# A nanobody against a DUF3168 domain-containing protein

Target, a DUF3168 domain-containing protein: MKLLEAIVQFIQVNGLGNPGVDLFRGYMPAEIDTGTVVLARVPIEDDPYCRTKKGTFQVVTRAATGDLAHTKAAAIKKLLRLEGAEIGEVGFKFIIPKHEPLVYPRADGGQYEASVNYQFVADNWE

Starting nanobody, numbered sequentially along the chain: EVQLVESGGGLVQPGGSLTLSCAASGSTSGINTMAWYRQAPGKKRELVAGITNGGIKVYMDSVKGRFTISRDNAKNSVYLQMNSLRAEDTAVYYCAASVLIPSGLIRMYWGQGTLVTVSS

The two are predicted to dock like this:
């Protein structure tokens, strides 16, 4: 998925994750104690009127404590505030975080997770 | 507005070395991360290396141990030292910068590219 590949690349180049090690798209392995996953939870909409794609994606950070998970999510949030950025194969018109990080304990471990949802509009990719 | 100008590309033999340079000019006060990307014919553009204004360095796996990124913040310049070059490193290399603009948003800027050819 070009959207998630672009977001992962942007997080990587800014020093906030290493793909395949602690930065994932679509799914984060259960054995990972500290890491980040980028998710597309709802279908991306084509906007044929504006020749764009729009939708949301989510970034979830996992860490040993809630403070650490929050800190990582907040750092990524400061990064994912874009206007007019070409990343990978995606030309973003904008990316906007929708809220402050939501922190919660992980159901089956001693770790915590933090999530942020993002809204985006991008040039139509084919 | 930021302008990026790459230099240092050329023809080099396998096993050889080359240093790429990229100078930023214009409204440079908001520059955060600078990076090198490359695009070989028929392939998509890929990250090679990046460096934050705090000095955190990132490399793609295939260049780790062979390439070194560095920057001079006073000159708004980034460098890529490429050693032990292979034919697979042949590509147009692009400099990129992410810039924090006054609105609090980030924009990306790209150079025009410099060609590196590794062949005997």

All structures and effects described here were predicted by computation, and none was checked by experiment.

## CDR1 and the CDR3 backbone

The first mutation, T33L, replaced a CDR1 threonine that lay against target V13 and N14 and hydrogen-bonded to N14. Predicted affinity fell sharply. Leucine retained only the V13 contact, suggesting that the threonine hydroxyl mattered more than extra hydrophobic surface.

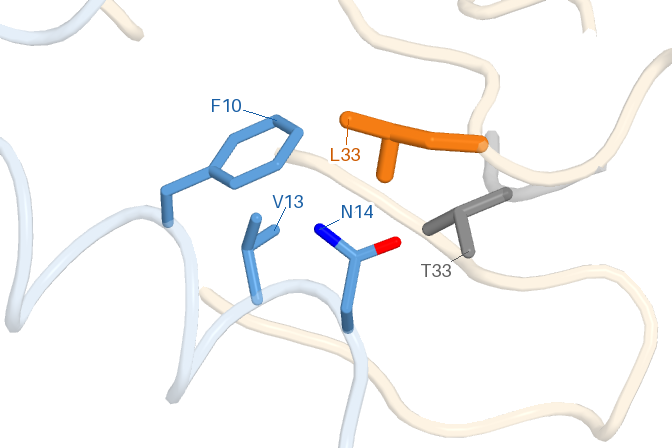
T33L beside target F10, V13 and N14, with the old side chain gray, the new one orange and the target blue. Here and below, any dashes link polar atoms that lie close in one sampled model; a bond that most other predictions lack is treated as absent in the text.

T33I/I106Y/R107N changed the same threonine and two CDR3 residues. I106 touched target L79 and L82 and formed backbone hydrogen bonds with R81 and E83, while binder R107 made a salt bridge to that glutamate. Predicted affinity decreased greatly. The mutant could not be placed reliably, and no single mutation could be blamed.

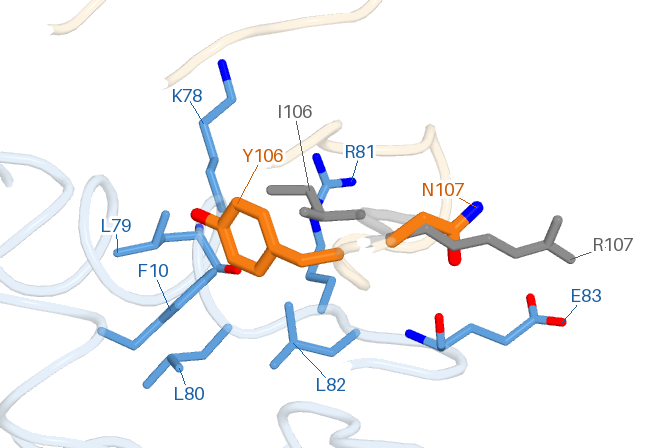
I106Y/R107N laid onto the template pose, near target L79 and R81–E83.

L105R/I106F paired another change at I106 with replacement of a leucine resting on target R81 and E83. A steep fall in predicted affinity followed. With the binding mode uncertain, contacts offered no explanation.

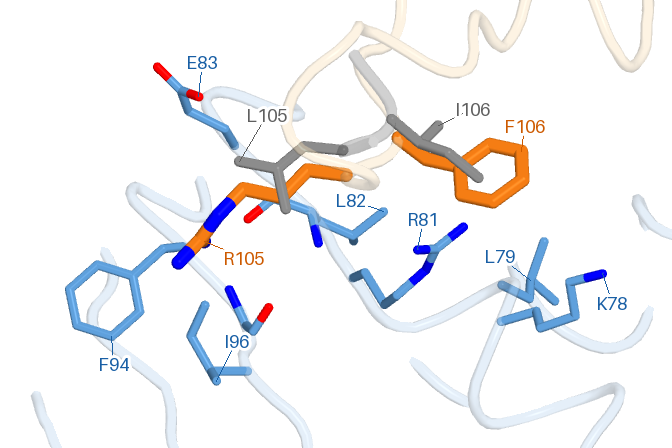
L105R/I106F laid onto the template pose, near target L79, R81, E83 and I96.

## CDR2 and neighboring positions

Y59L removed a CDR2 tyrosine that only grazed target Q12. Predicted affinity rose, and this mutant became the template. L59 made no lasting target contact, but binder M60 now met Q12, so the benefit may have come from a local rearrangement.

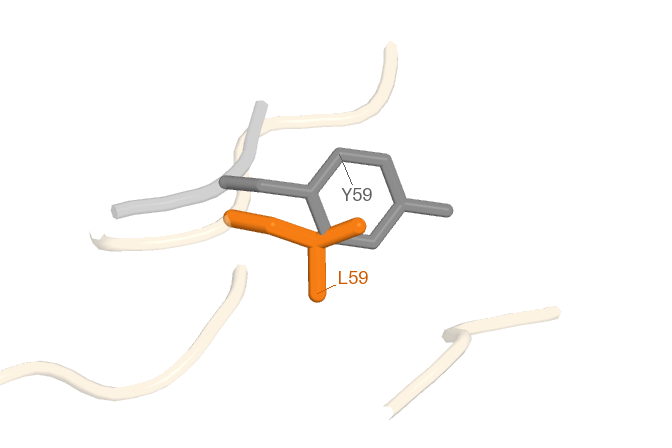
Y59L, with no target residue near enough to be drawn.

In the new template, V58 contacted target Q12 and V13, I101 brushed target E83, and M108 lay on target A85. V58I/I101V/M108H produced a large decrease in predicted affinity. The nanobody shifted, bringing I58 against target F10, V13 and I87 and hydrogen-bonding H108 to the target G15 backbone, while V101 had no stable partner. These contacts apparently compensated poorly for the original arrangement.

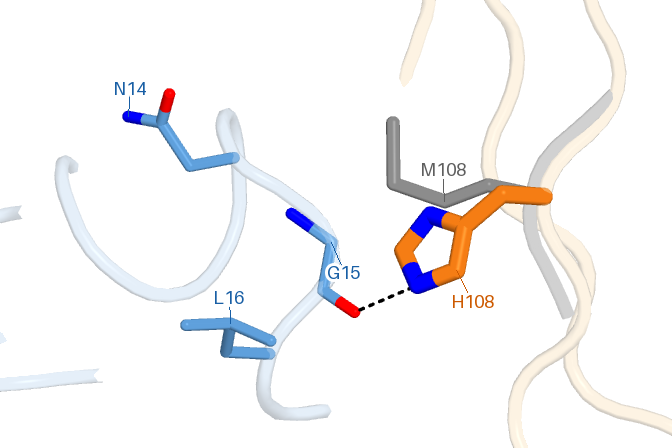
M108H near target N14, G15 and L16, with the template laid onto the new pose.

## Small residues facing target V13 and R81

A35V/G104E enlarged a CDR1 alanine and a CDR3 glycine that lightly touched target V13 and R81, respectively. Predicted affinity fell steeply. No dependable pose emerged to show which mutation was responsible.

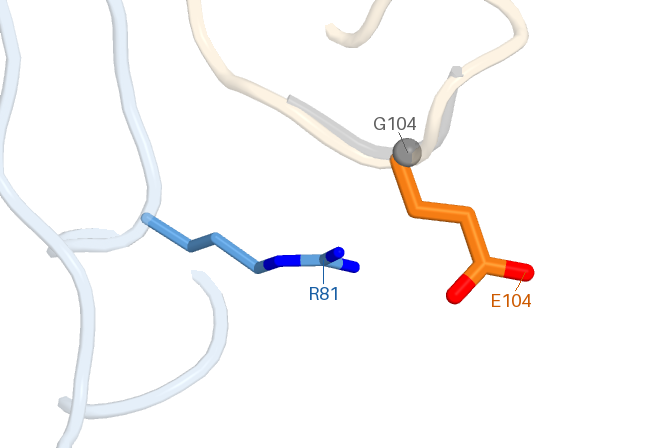
G104E beside target R81.

G104Q/I106Q placed glutamines at that glycine and at the isoleucine contacting target L79 and L82. Predicted affinity decreased markedly, and the pose was unresolved. Loss of nonpolar packing at binder position 106 was one possible cause.

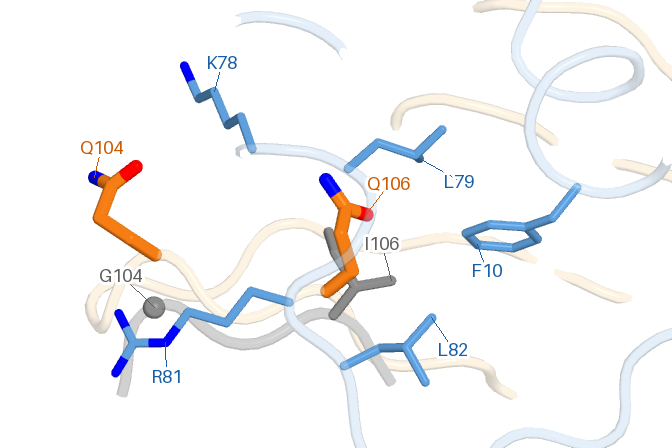
G104Q/I106Q near target L79, R81 and L82.

A35V/G50Y altered two residues, in CDR1 and CDR2, that both skimmed target V13. The result was a large fall in predicted affinity, without a convincing pose. The added bulk may have left too little room for the target helix.

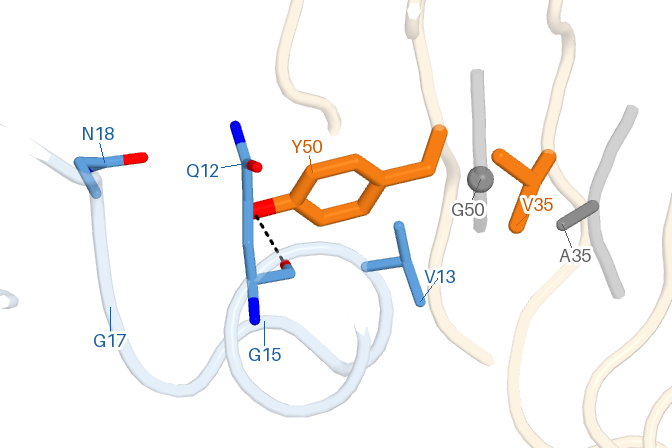
A35V/G50Y near target Q12, V13 and G15.

G50L/S98R/R107K replaced the glycine near target V13, a CDR3 serine grazing target F10 and N14, and the arginine paired with target E83. Predicted affinity fell far below that of the template. The complex was poorly defined; crowding at the helix was plausible, but the mutations could not be judged separately.

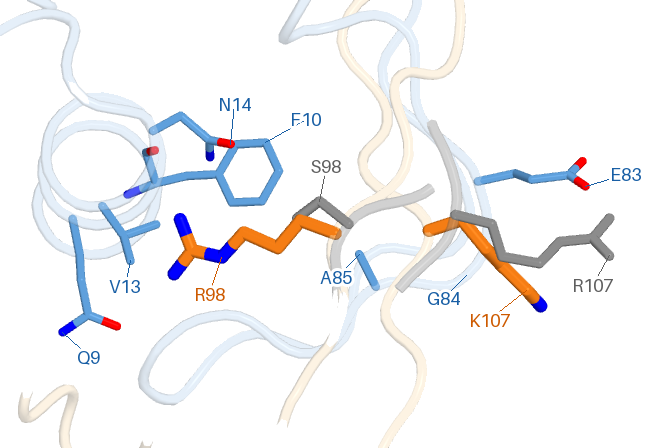
S98R/R107K laid onto the template pose, near target F10, N14 and E83.

## CDR3 along the target strand

G104Y/L105Q changed the glycine beside target R81 and the leucine lying on target R81 and E83. Predicted affinity was essentially unchanged, and the template was retained. In a different pose, Y104 reached target V21 and Q105 made no persistent contact, so one interaction may have offset the loss of others.

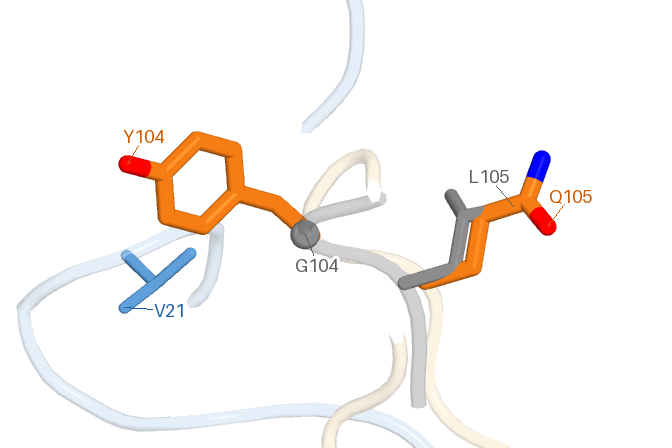
G104Y/L105Q near target V21, with the template laid onto the new pose.

M108H, on its own, replaced the methionine contacting target A85. Predicted affinity decreased. The pose changed again, with H108 touching target G15 and hydrogen-bonding to its backbone. The polar ring probably suited the surface around A85 less well than flexible, nonpolar methionine.

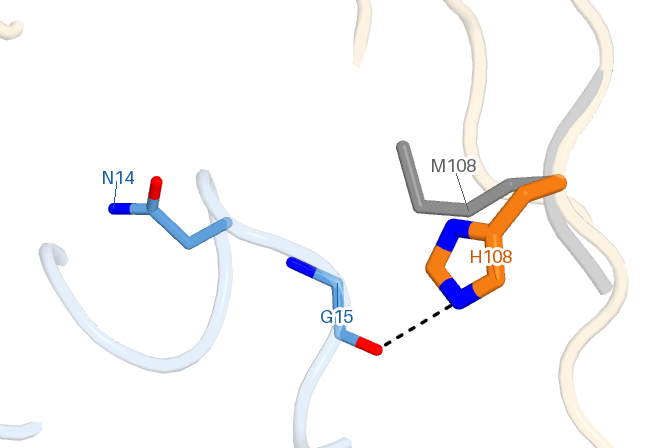
M108H near target N14 and G15, with the template laid onto the new pose.

G50F/G104Y/L105Q combined the earlier pair near target R81 with a mutation of the glycine facing target V13. Predicted affinity fell sharply, and no reliable pose was found. Because the pair alone had been neutral, the comparison implicated G50F, probably through crowding of the helix.

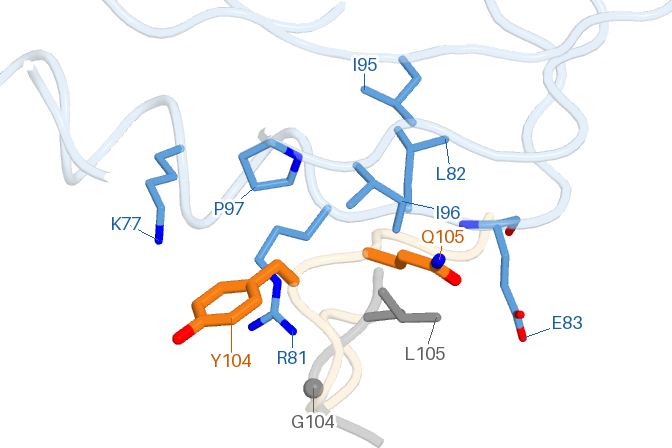
G104Y/L105Q laid onto the template pose, near target R81, E83 and I96.

I101L/L105F/I106R changed three aliphatic residues: I101 brushed target E83, L105 lay on target R81 and E83, and I106 met target L79 and L82. Predicted affinity increased, and all three mutations joined Y59L in the template.

L101 now packed against target E83, and F105 extended the old leucine's contacts to target L82 and I96. R106 preserved the isoleucine's packing and backbone pairing while adding a hydrogen bond to the target K78 backbone. Arginine's long aliphatic stem and polar tip may have supplied a combination that tyrosine, phenylalanine and glutamine lacked, although no mutant isolated its contribution.

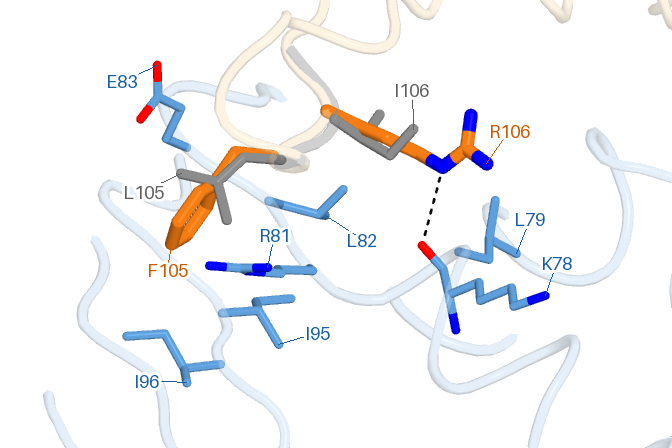
L105F/I106R among target K78, L79, R81–E83 and I96.

## CDR1 and the flanks of CDR3

T33V/S103F replaced the threonine bonded to target N14 and a CDR3 serine in marginal contact with target R81. There was a large decrease in predicted affinity, and the pose became uncertain. Valine resembles threonine in shape but lacks its hydroxyl, which again suggested a need for the hydrogen bond, though S103F may have contributed.

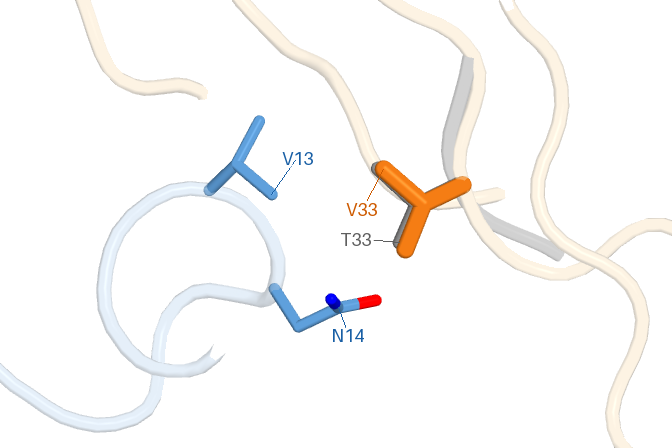
T33V laid onto the template pose, beside target V13 and N14.

M108H was then repeated in the current template, where methionine touched target F10, A85 and I87 and made a backbone hydrogen bond with G84. Predicted affinity fell steeply. Histidine kept the G84 bond and A85 contact but lost F10 and I87. Binder W110 gained a hydrogen bond to the target E86 backbone, whereas binder R45 lost its salt bridge to E86 and binder V58 its contact with target Q12. Poorer hydrophobic packing was a likely cause.

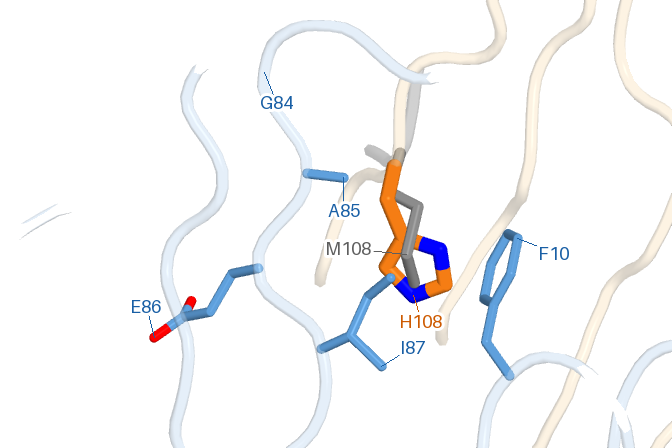
M108H among target F10 and G84–I87.

G104E, this time alone, put an acidic side chain on the glycine that grazed target R81. Predicted affinity stayed about level, and the mutation was not kept. The glutamate remained at the fringe of R81 and formed no salt bridge. Its tolerance cast suspicion on A35V in the earlier double mutant, although the templates differed.

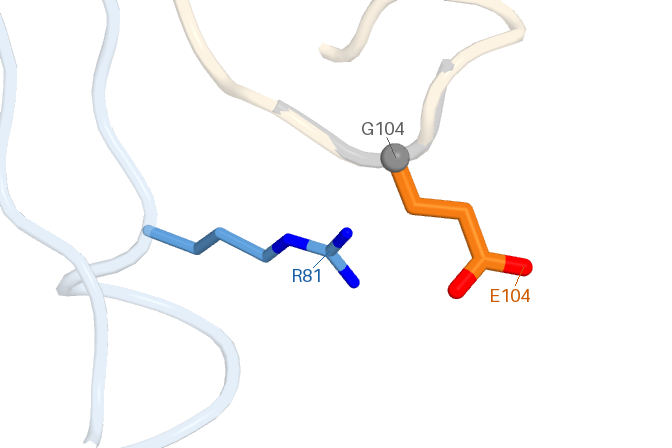
G104E next to target R81.

N32L/S98L replaced a CDR1 asparagine with no consistent target contact and the serine lightly touching target F10 and N14. Predicted affinity rose, and both mutations entered the template. L98 settled against F10, while L32 still had no regular partner. Binder R106 exchanged packing on target L82 for K78, and binder R107 gained contact with target G84. Covering the aromatic ring of F10 seemed the likeliest benefit, but an indirect effect of N32L could not be excluded.

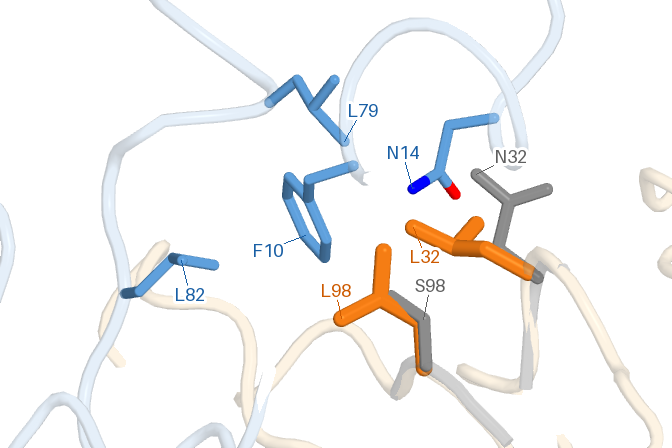
N32L/S98L with target F10, N14, L79 and L82.

## The whole interface

The best design was N32L/Y59L/S98L/I101L/L105F/I106R. Its interface was modelled with confidence, and its predicted affinity had risen far above that of the starting nanobody.

Final sequence: EVQLVESGGGLVQPGGSLTLSCAASGSTSGILTMAWYRQAPGKKRELVAGITNGGIKVLMDSVKGRFTISRDNAKNSVYLQMNSLRAEDTAVYYCAALVLLPSGFRRMYWGQGTLVTVSS

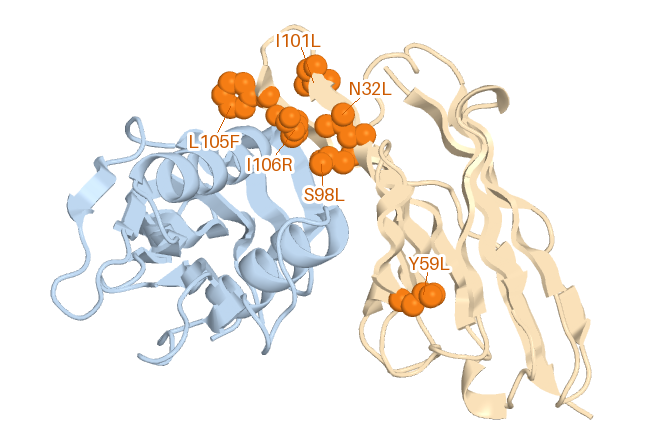
The final complex, with the target pale blue, the nanobody pale orange and mutated side chains as orange spheres.

At the target helix, the predictions favored binder T33 as a hydrogen-bond partner for target N14, with nonpolar side chains nearby: L47 and V58 against target V13, and L98 against target F10. Binder A35 and G50 were best left small. Every mutant that enlarged either, or replaced T33, lost much predicted affinity, although most carried other mutations too.

Along the target strand, the favored CDR3 paired its backbone with target R81, E83 and G84 through positions 106 and 108. It offered leucine at 101, an aromatic ring at 105, a long side chain with a hydrogen-bonding tip at 106, and flexible, hydrophobic methionine at 108, where histidine was consistently disfavored. Basic binder residues K44, R45 and R107 complemented target E89, E86 and E83, respectively, whereas an acid at binder position 104, near target R81, brought no predicted gain.